Student: How does a nanobody grip a surface where acidic and basic side chains mingle with prolines and aromatic rings, across both helices and loops? That is the problem posed by this site on a DUF4357 domain-containing protein from Bacillota.

The target sequence is: MLLFMKRKSRKSGQVIEASCKRTNEGFVVLQGSHIETIDSESIPPGIKERRQRAKIDENGILQENILFRSPSYAAAFVIGGHVNGLVEWKTKDGVSLKEIENSEEN

The starting nanobody is: QVKLQESGGGLVQPGGSLRLSCASSVPLSRLLSMGWYRQAPGKQRELVAGIVAEGKTIYADSVKGRFTISRDDAKNTVFLQMNSLTTEDTAVYYCNADVIVRGEEYYYWGQGTQVTVSS

A model of the two together, with the target as the first chain:
């Protein structure tokens, strides 16, 4: 399942997009995703460490696929701060992961 | 639930040292990471130091070389050794633990311990 985050970059002010693939093993943030390069002050330590060693080019474009165990960790990696990934990750049609998981349980 | 209890705060002179402790209600091996954050009056809470599951440490630039985070797995406790303190280090210091439950990330916070560096 392919999911997207769109946000206004804190650095450039332009709308940037990241994508991830939901798999049985977790959430894969895809190469080509635009990663916010400015950390929030309250960034989780594990996310800060992962962002420091990730392959991100000078334009903020991710150069590798990265697997995360949770949608919130995947979203936090993209934005450099604490977020709720169930709300932030959405399908192409704008359906949130939270809405998808609720319908899959019913 | 993870419960965290900070201790070791207090009043110290500039140039002095303090050691903060954070006791966890669960084994540290159950956590993805633990960290120390601080919040000074009128400022946002900021990451000071963190330790991830494999033992790697992360520090804010403002504390590198002065602060050391460490863990004692047998005591379920994480420490922050703070040396060469300045008035800019005055804040409430919070312990935080990060865990994944059912694919969701949860953060647990202690109640905080006051550190005051007086000059």

Tutor: It has to suit both shape and charge, and the starting design has no dependable predicted placement. All structures and binding outcomes here are computed, not measured. Numbering runs sequentially along each chain, without an antibody scheme. Each mutant is compared with the working design, the best one so far.

Student: Take I to V at position 58, in the binder's CDR2, where no contacts can yet be assigned. Does it loosen the hold on the target?

Tutor: No, the predicted hold becomes far firmer, and this becomes the working design. V58 rests against the target's helical P45, K48 and E49. Valine is one carbon smaller, which may let the surfaces settle together.

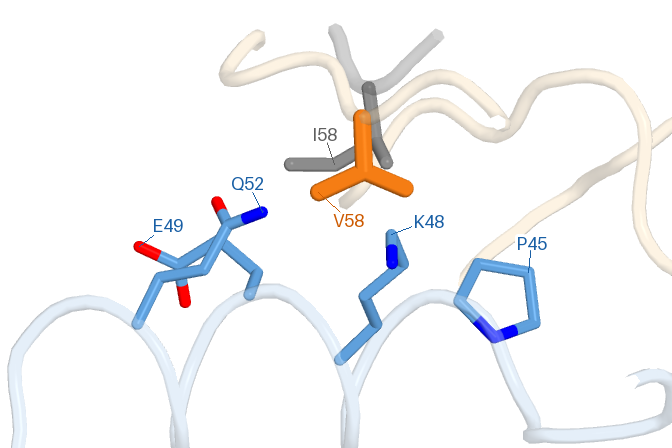
The replacement I to V at position 58 near target P45, K48, E49 and Q52, with the old side chain gray, the new one orange and target residues blue. Dashes in these pictures mark polar contacts in a single prediction; some don't hold up in repeat predictions, and the text doesn't count them.

Student: Binder E54, also in CDR2, has no consistent contact. Is E to N at position 54 likely to gain or lose affinity?

Tutor: Likely neither, so E54 stays. The asparagine only grazes target E49 and R53, and although binder V52 now meets E49, the position seems too peripheral to matter much.

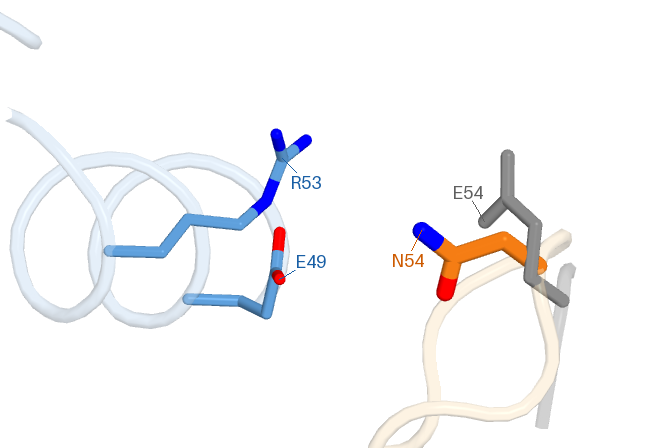
E to N at position 54, with target E49 and R53.

Student: In CDR1, binder G35 just brushes target P45. Which way does binding move with G to I at position 35?

Tutor: Sharply downward in the prediction, and the mutant has no reliable placement. A branched side chain probably takes up room that P45 needs, so we keep glycine.

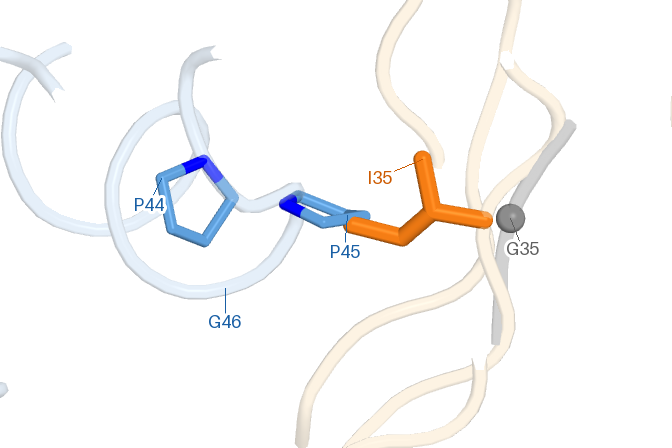
G to I at position 35, laid onto the earlier design's pose, with target P44, P45 and G46.

Student: Binder K56, in CDR2, lies against target E49 and forms a salt bridge with it, close to the like charge of R53. Does K to R at position 56 weaken the hold?

Tutor: No, the modelled hold is firmer, and R56 joins the working design. It keeps the salt bridge and, despite the like charge, also lies against R53. Binder Y37 gains contact with target P45, and V52 with E49. Arginine's broad, flat end plausibly adds surface that lysine lacks.

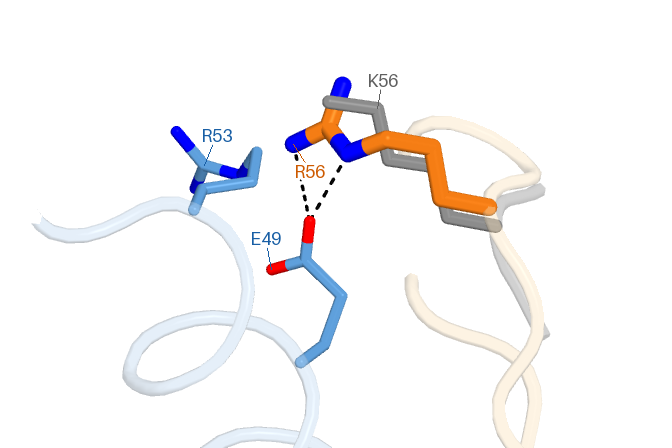
K to R at position 56, with target E49 and R53.

Student: Binder V58 sits against target P45, K48 and E49. With R56 present, would V to I at position 58 gain or lose affinity?

Tutor: It is predicted to lose a great deal, so valine stays. Isoleucine touches the same residues, so the contacts alone don't explain it. Its extra carbon may be too much for a close fit.

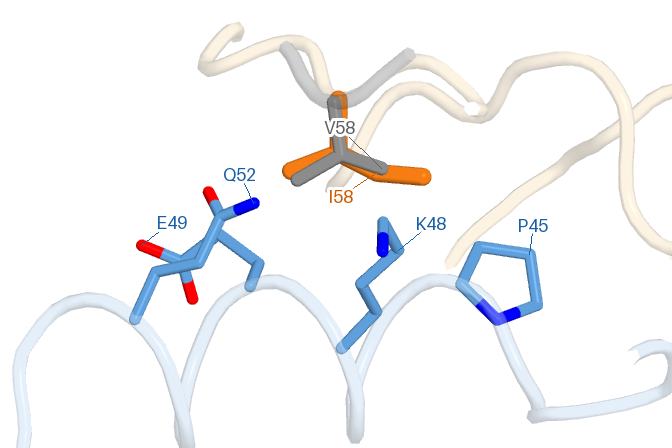
V to I at position 58, with target P45, K48, E49 and Q52.

Student: In CDR3, binder E104 makes no lasting contact. What direction does binding take with E to Y at position 104?

Tutor: There is no real change in the prediction, and we keep the working design. The tyrosine only skims target E101. Apparently, removing the negative charge and adding a ring achieves little.

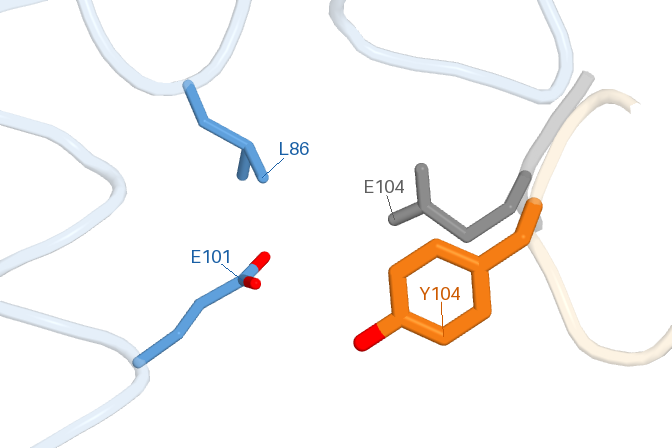
E to Y at position 104, with target L86 and E101.

Student: What about E to R at position 104, replacing that same unengaged glutamate? Is the hold reduced?

Tutor: No, it is predicted to tighten, and R104 is carried forward. It forms a salt bridge with target E101, while binder I100 gains contact with target Y73 and binder E105 hydrogen-bonds to S72. Since tyrosine did not help, the positive charge probably matters, perhaps by steadying the loop.

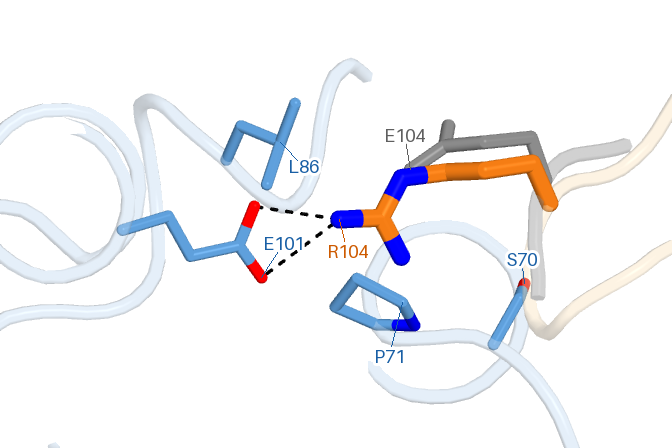
E to R at position 104, with target S70, P71, L86 and E101.

Student: Consider V to L at position 58, where valine meets target P45, K48 and E49. Is affinity gained or lost?

Tutor: A large loss is expected, so V58 remains. Leucine reaches the same neighbours, again leaving no clue in the contacts. Both larger isomers fare badly despite branching differently, which suggests a size limit.

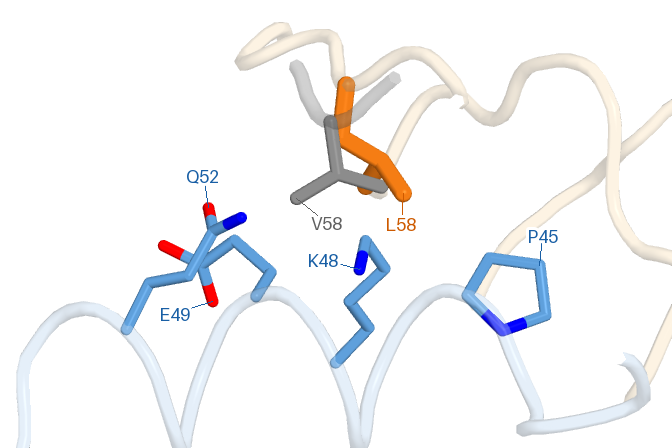
V to L at position 58, with target P45, K48, E49 and Q52.

Student: Binder S33, in CDR1, lightly touches target P45 and G46. Where does S to L at position 33 send binding?

Tutor: Steeply downward, by prediction, with no trustworthy binding arrangement left. Serine stays. The target's helix probably comes too close here to admit leucine.

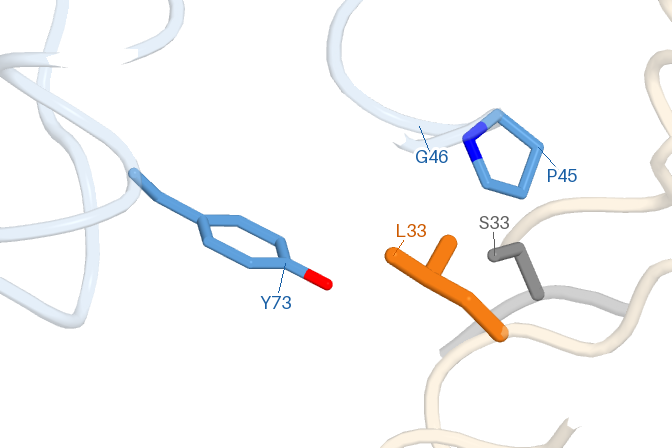
S to L at position 33, with target P45, G46 and Y73.

Student: Binder G50, in CDR2, makes only glancing contact with target P45. Does G to I at position 50 lessen the hold?

Tutor: Yes, the predicted hold is greatly reduced, and the mutant cannot be placed with confidence. We retain G50. Together with S33 and G35, it seems to leave a hollow for the proline, so a faint contact need not mean spare room.

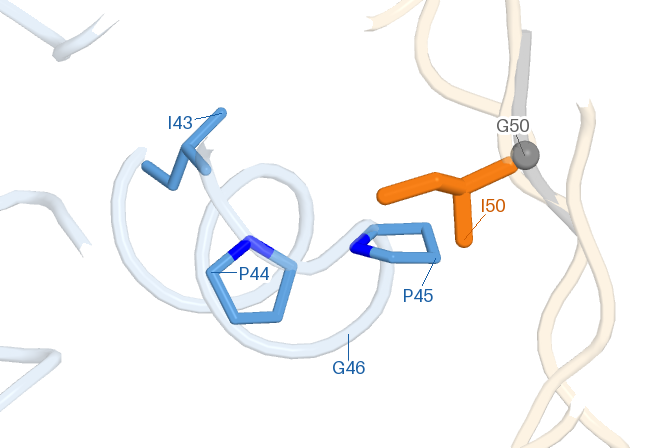
G to I at position 50, laid onto the earlier design's pose, with target I43, P44, P45 and G46.

Student: In CDR1, binder L32 leans on target Y73. Is L to S at position 32 likely to raise or lower affinity?

Tutor: Neither; predicted affinity holds, and L32 stays. Serine scarcely reaches the ring, but binder I100 and E105 also contact Y73 in the working design, which may make leucine dispensable.

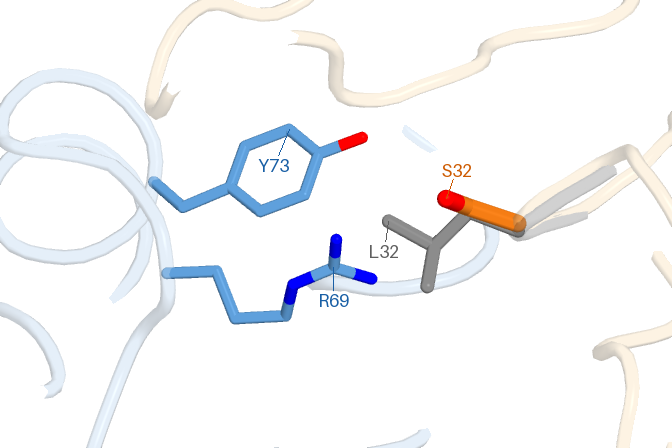
L to S at position 32, with target R69 and Y73.

Student: Binder E105, in CDR3, hydrogen-bonds to target S70 and S72 and lies against Y73. Which way does binding go with E to A at position 105?

Tutor: Downward: computed binding deteriorates, so we keep glutamate. Alanine still touches Y73, and binder Y107 gains contact with target P44 and Y73, but the hydrogen bonds are gone. The cause could be lost bonding or lost bulk.

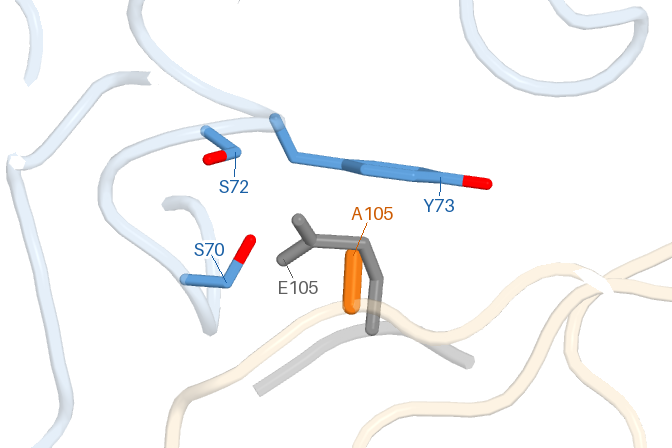
E to A at position 105, with target S70, S72 and Y73.

Student: Does V to N at position 58 weaken the hold that valine has on target P45, K48 and E49?

Tutor: Yes, the modelled hold is reduced, and valine stays. Asparagine hydrogen-bonds to the backbone of P45 and touches K48, but no longer rests on E49. Binder E105 settles against target S72, and Y107 against P44. The new bond apparently cannot replace a compact, nonpolar fit.

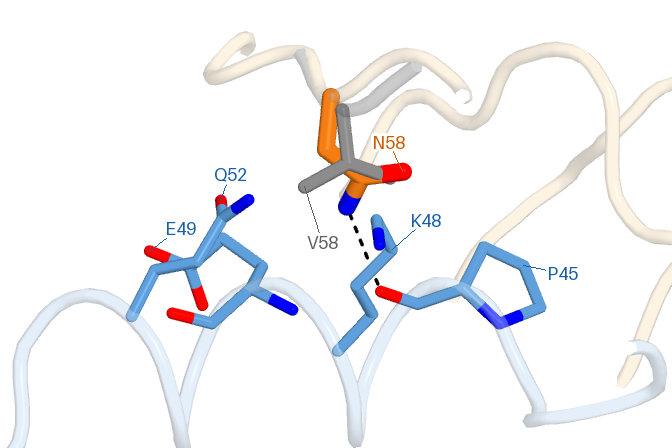
V to N at position 58, with target P45, K48, E49 and Q52.

Student: Take E to I at position 105, where glutamate bonds to target S70 and S72 and touches Y73. Would affinity rise or fall?

Tutor: It probably holds, and the working design is unchanged. Isoleucine lies against S70 and Y73, while binder D98 moves against Y73 and I100 loses that contact. With alanine's result, this suggests that enough nonpolar surface can substitute for the hydrogen bonds.

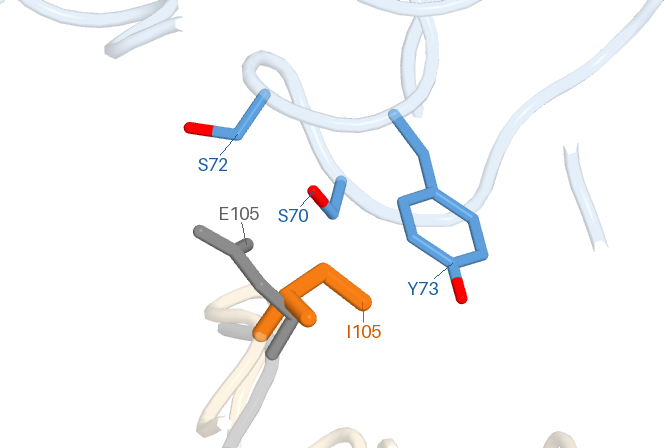
E to I at position 105, with target S70, S72 and Y73.

Student: Binder G103, in CDR3, grazes target R69, S70 and P71. In what direction does G to R at position 103 shift binding?

Tutor: Neither way in the prediction, so glycine stays. The arginine forms a salt bridge with target E101 but approaches the positive R22, and binder Y107 gains contact with P44. Attraction and repulsion may cancel, or E101 may be adequately paired with binder R104 already.

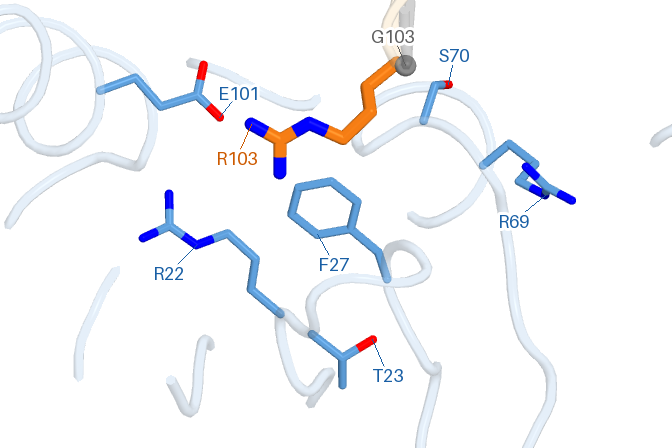
G to R at position 103, with target R22, T23, F27, R69, S70 and E101.

Student: Does G to F at position 103, at that same light contact with target R69, S70 and P71, reduce the hold?

Tutor: No, the predicted hold is essentially unaffected, and we keep G103. The ring lies on target E25 and G26, and binder R104 gains contact with L86. There seems to be room here, but little reward for filling it.

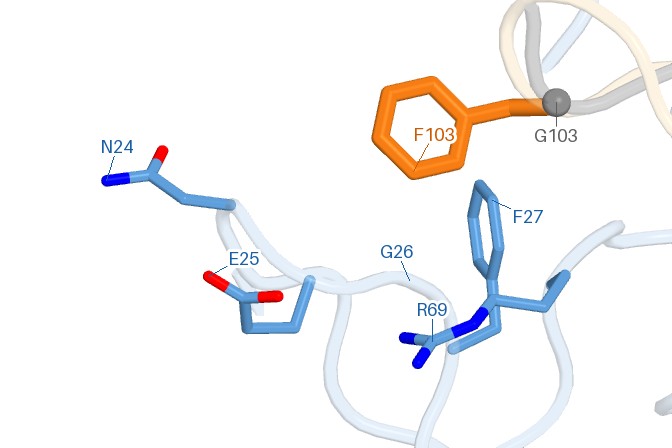
G to F at position 103, with target N24, E25, G26, F27 and R69.

Student: Binder I100, in CDR3, rests against target R69 and Y73. Is I to V at position 100 likely to gain or lose affinity?

Tutor: Likely neither, and I100 remains. Valine keeps both contacts, so the extra carbon seems unimportant here, unlike at position 58.

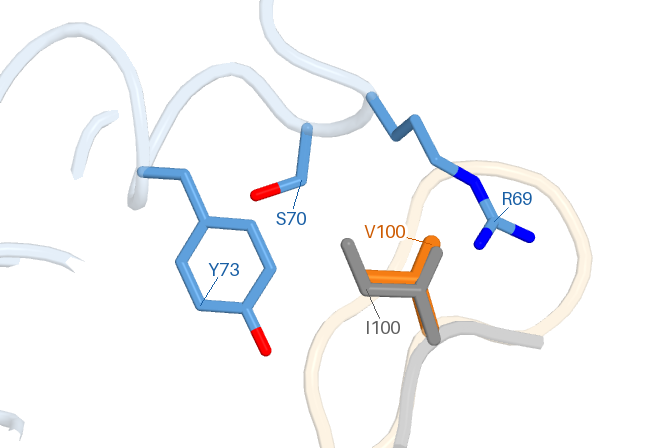
I to V at position 100, with target R69, S70 and Y73.

Student: Binder R56 forms a salt bridge with target E49 and lies against both it and R53. How does binding respond to R to I at position 56?

Tutor: It moves downward in the prediction, so arginine stays. Isoleucine still touches E49 but loses the salt bridge and the R53 contact, and binder Y37 comes away from target P45. Charge and reach both appear useful, outweighing any repulsion from R53.

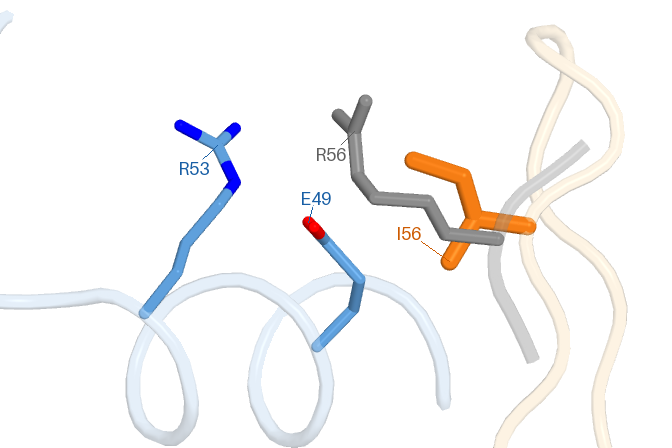
R to I at position 56, with target E49 and R53.

Student: With glycine skimming target R69, S70 and P71, does G to Y at position 103 loosen the hold?

Tutor: No, the computed hold is about the same, and glycine stays. Tyrosine hydrogen-bonds to the backbone of target N24 and rests on G26, while binder R104 meets L86. Like arginine and phenylalanine, it finds new contacts without benefit, suggesting a tolerant edge of the interface.

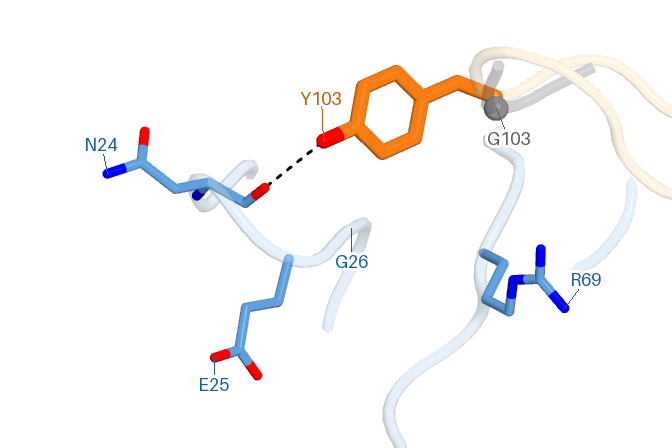
G to Y at position 103, with target N24, E25, G26 and R69.

Student: Which design is best overall?

Tutor: The one combining I to V at position 58, K to R at position 56 and E to R at position 104. It is predicted to bind far better than the start, with a confidently modelled interface.

Its sequence is: QVKLQESGGGLVQPGGSLRLSCASSVPLSRLLSMGWYRQAPGKQRELVAGIVAEGRTVYADSVKGRFTISRDDAKNTVFLQMNSLTTEDTAVYYCNADVIVRGREYYYWGQGTQVTVSS

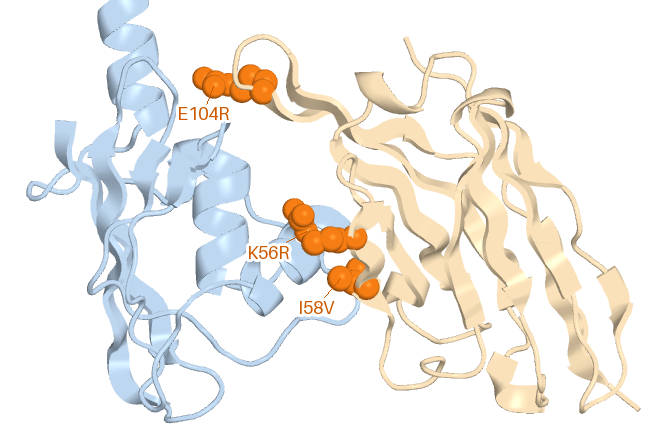
The whole final complex, with the target pale blue, the binder pale orange and the side chains that differ from the start as orange spheres.

Student: So what does this target want from a binder?

Tutor: The predictions favor a close fit around the helix bearing target P45, K48 and E49, with compact, nonpolar valine at binder position 58 and small residues at 33, 35 and 50. The binder's framework contributes too, though no mutant tests it: Y37 and L47 flank P45 and hydrogen-bond to the backbone of target I43 and E41, respectively.

They also favor arginine at binder positions 56 and 104, paired with target E49 and E101. Around target Y73, binder D98 supplies a hydrogen bond, position 100 accepts isoleucine or valine, and 105 needs more than alanine, with glutamate or isoleucine serving. Positions 32, 54 and 103 appear tolerant of the replacements tried.

What they disfavor is bulk at 33, 35 or 50, a larger or polar side chain at 58, and giving up the long, positive side chain at 56.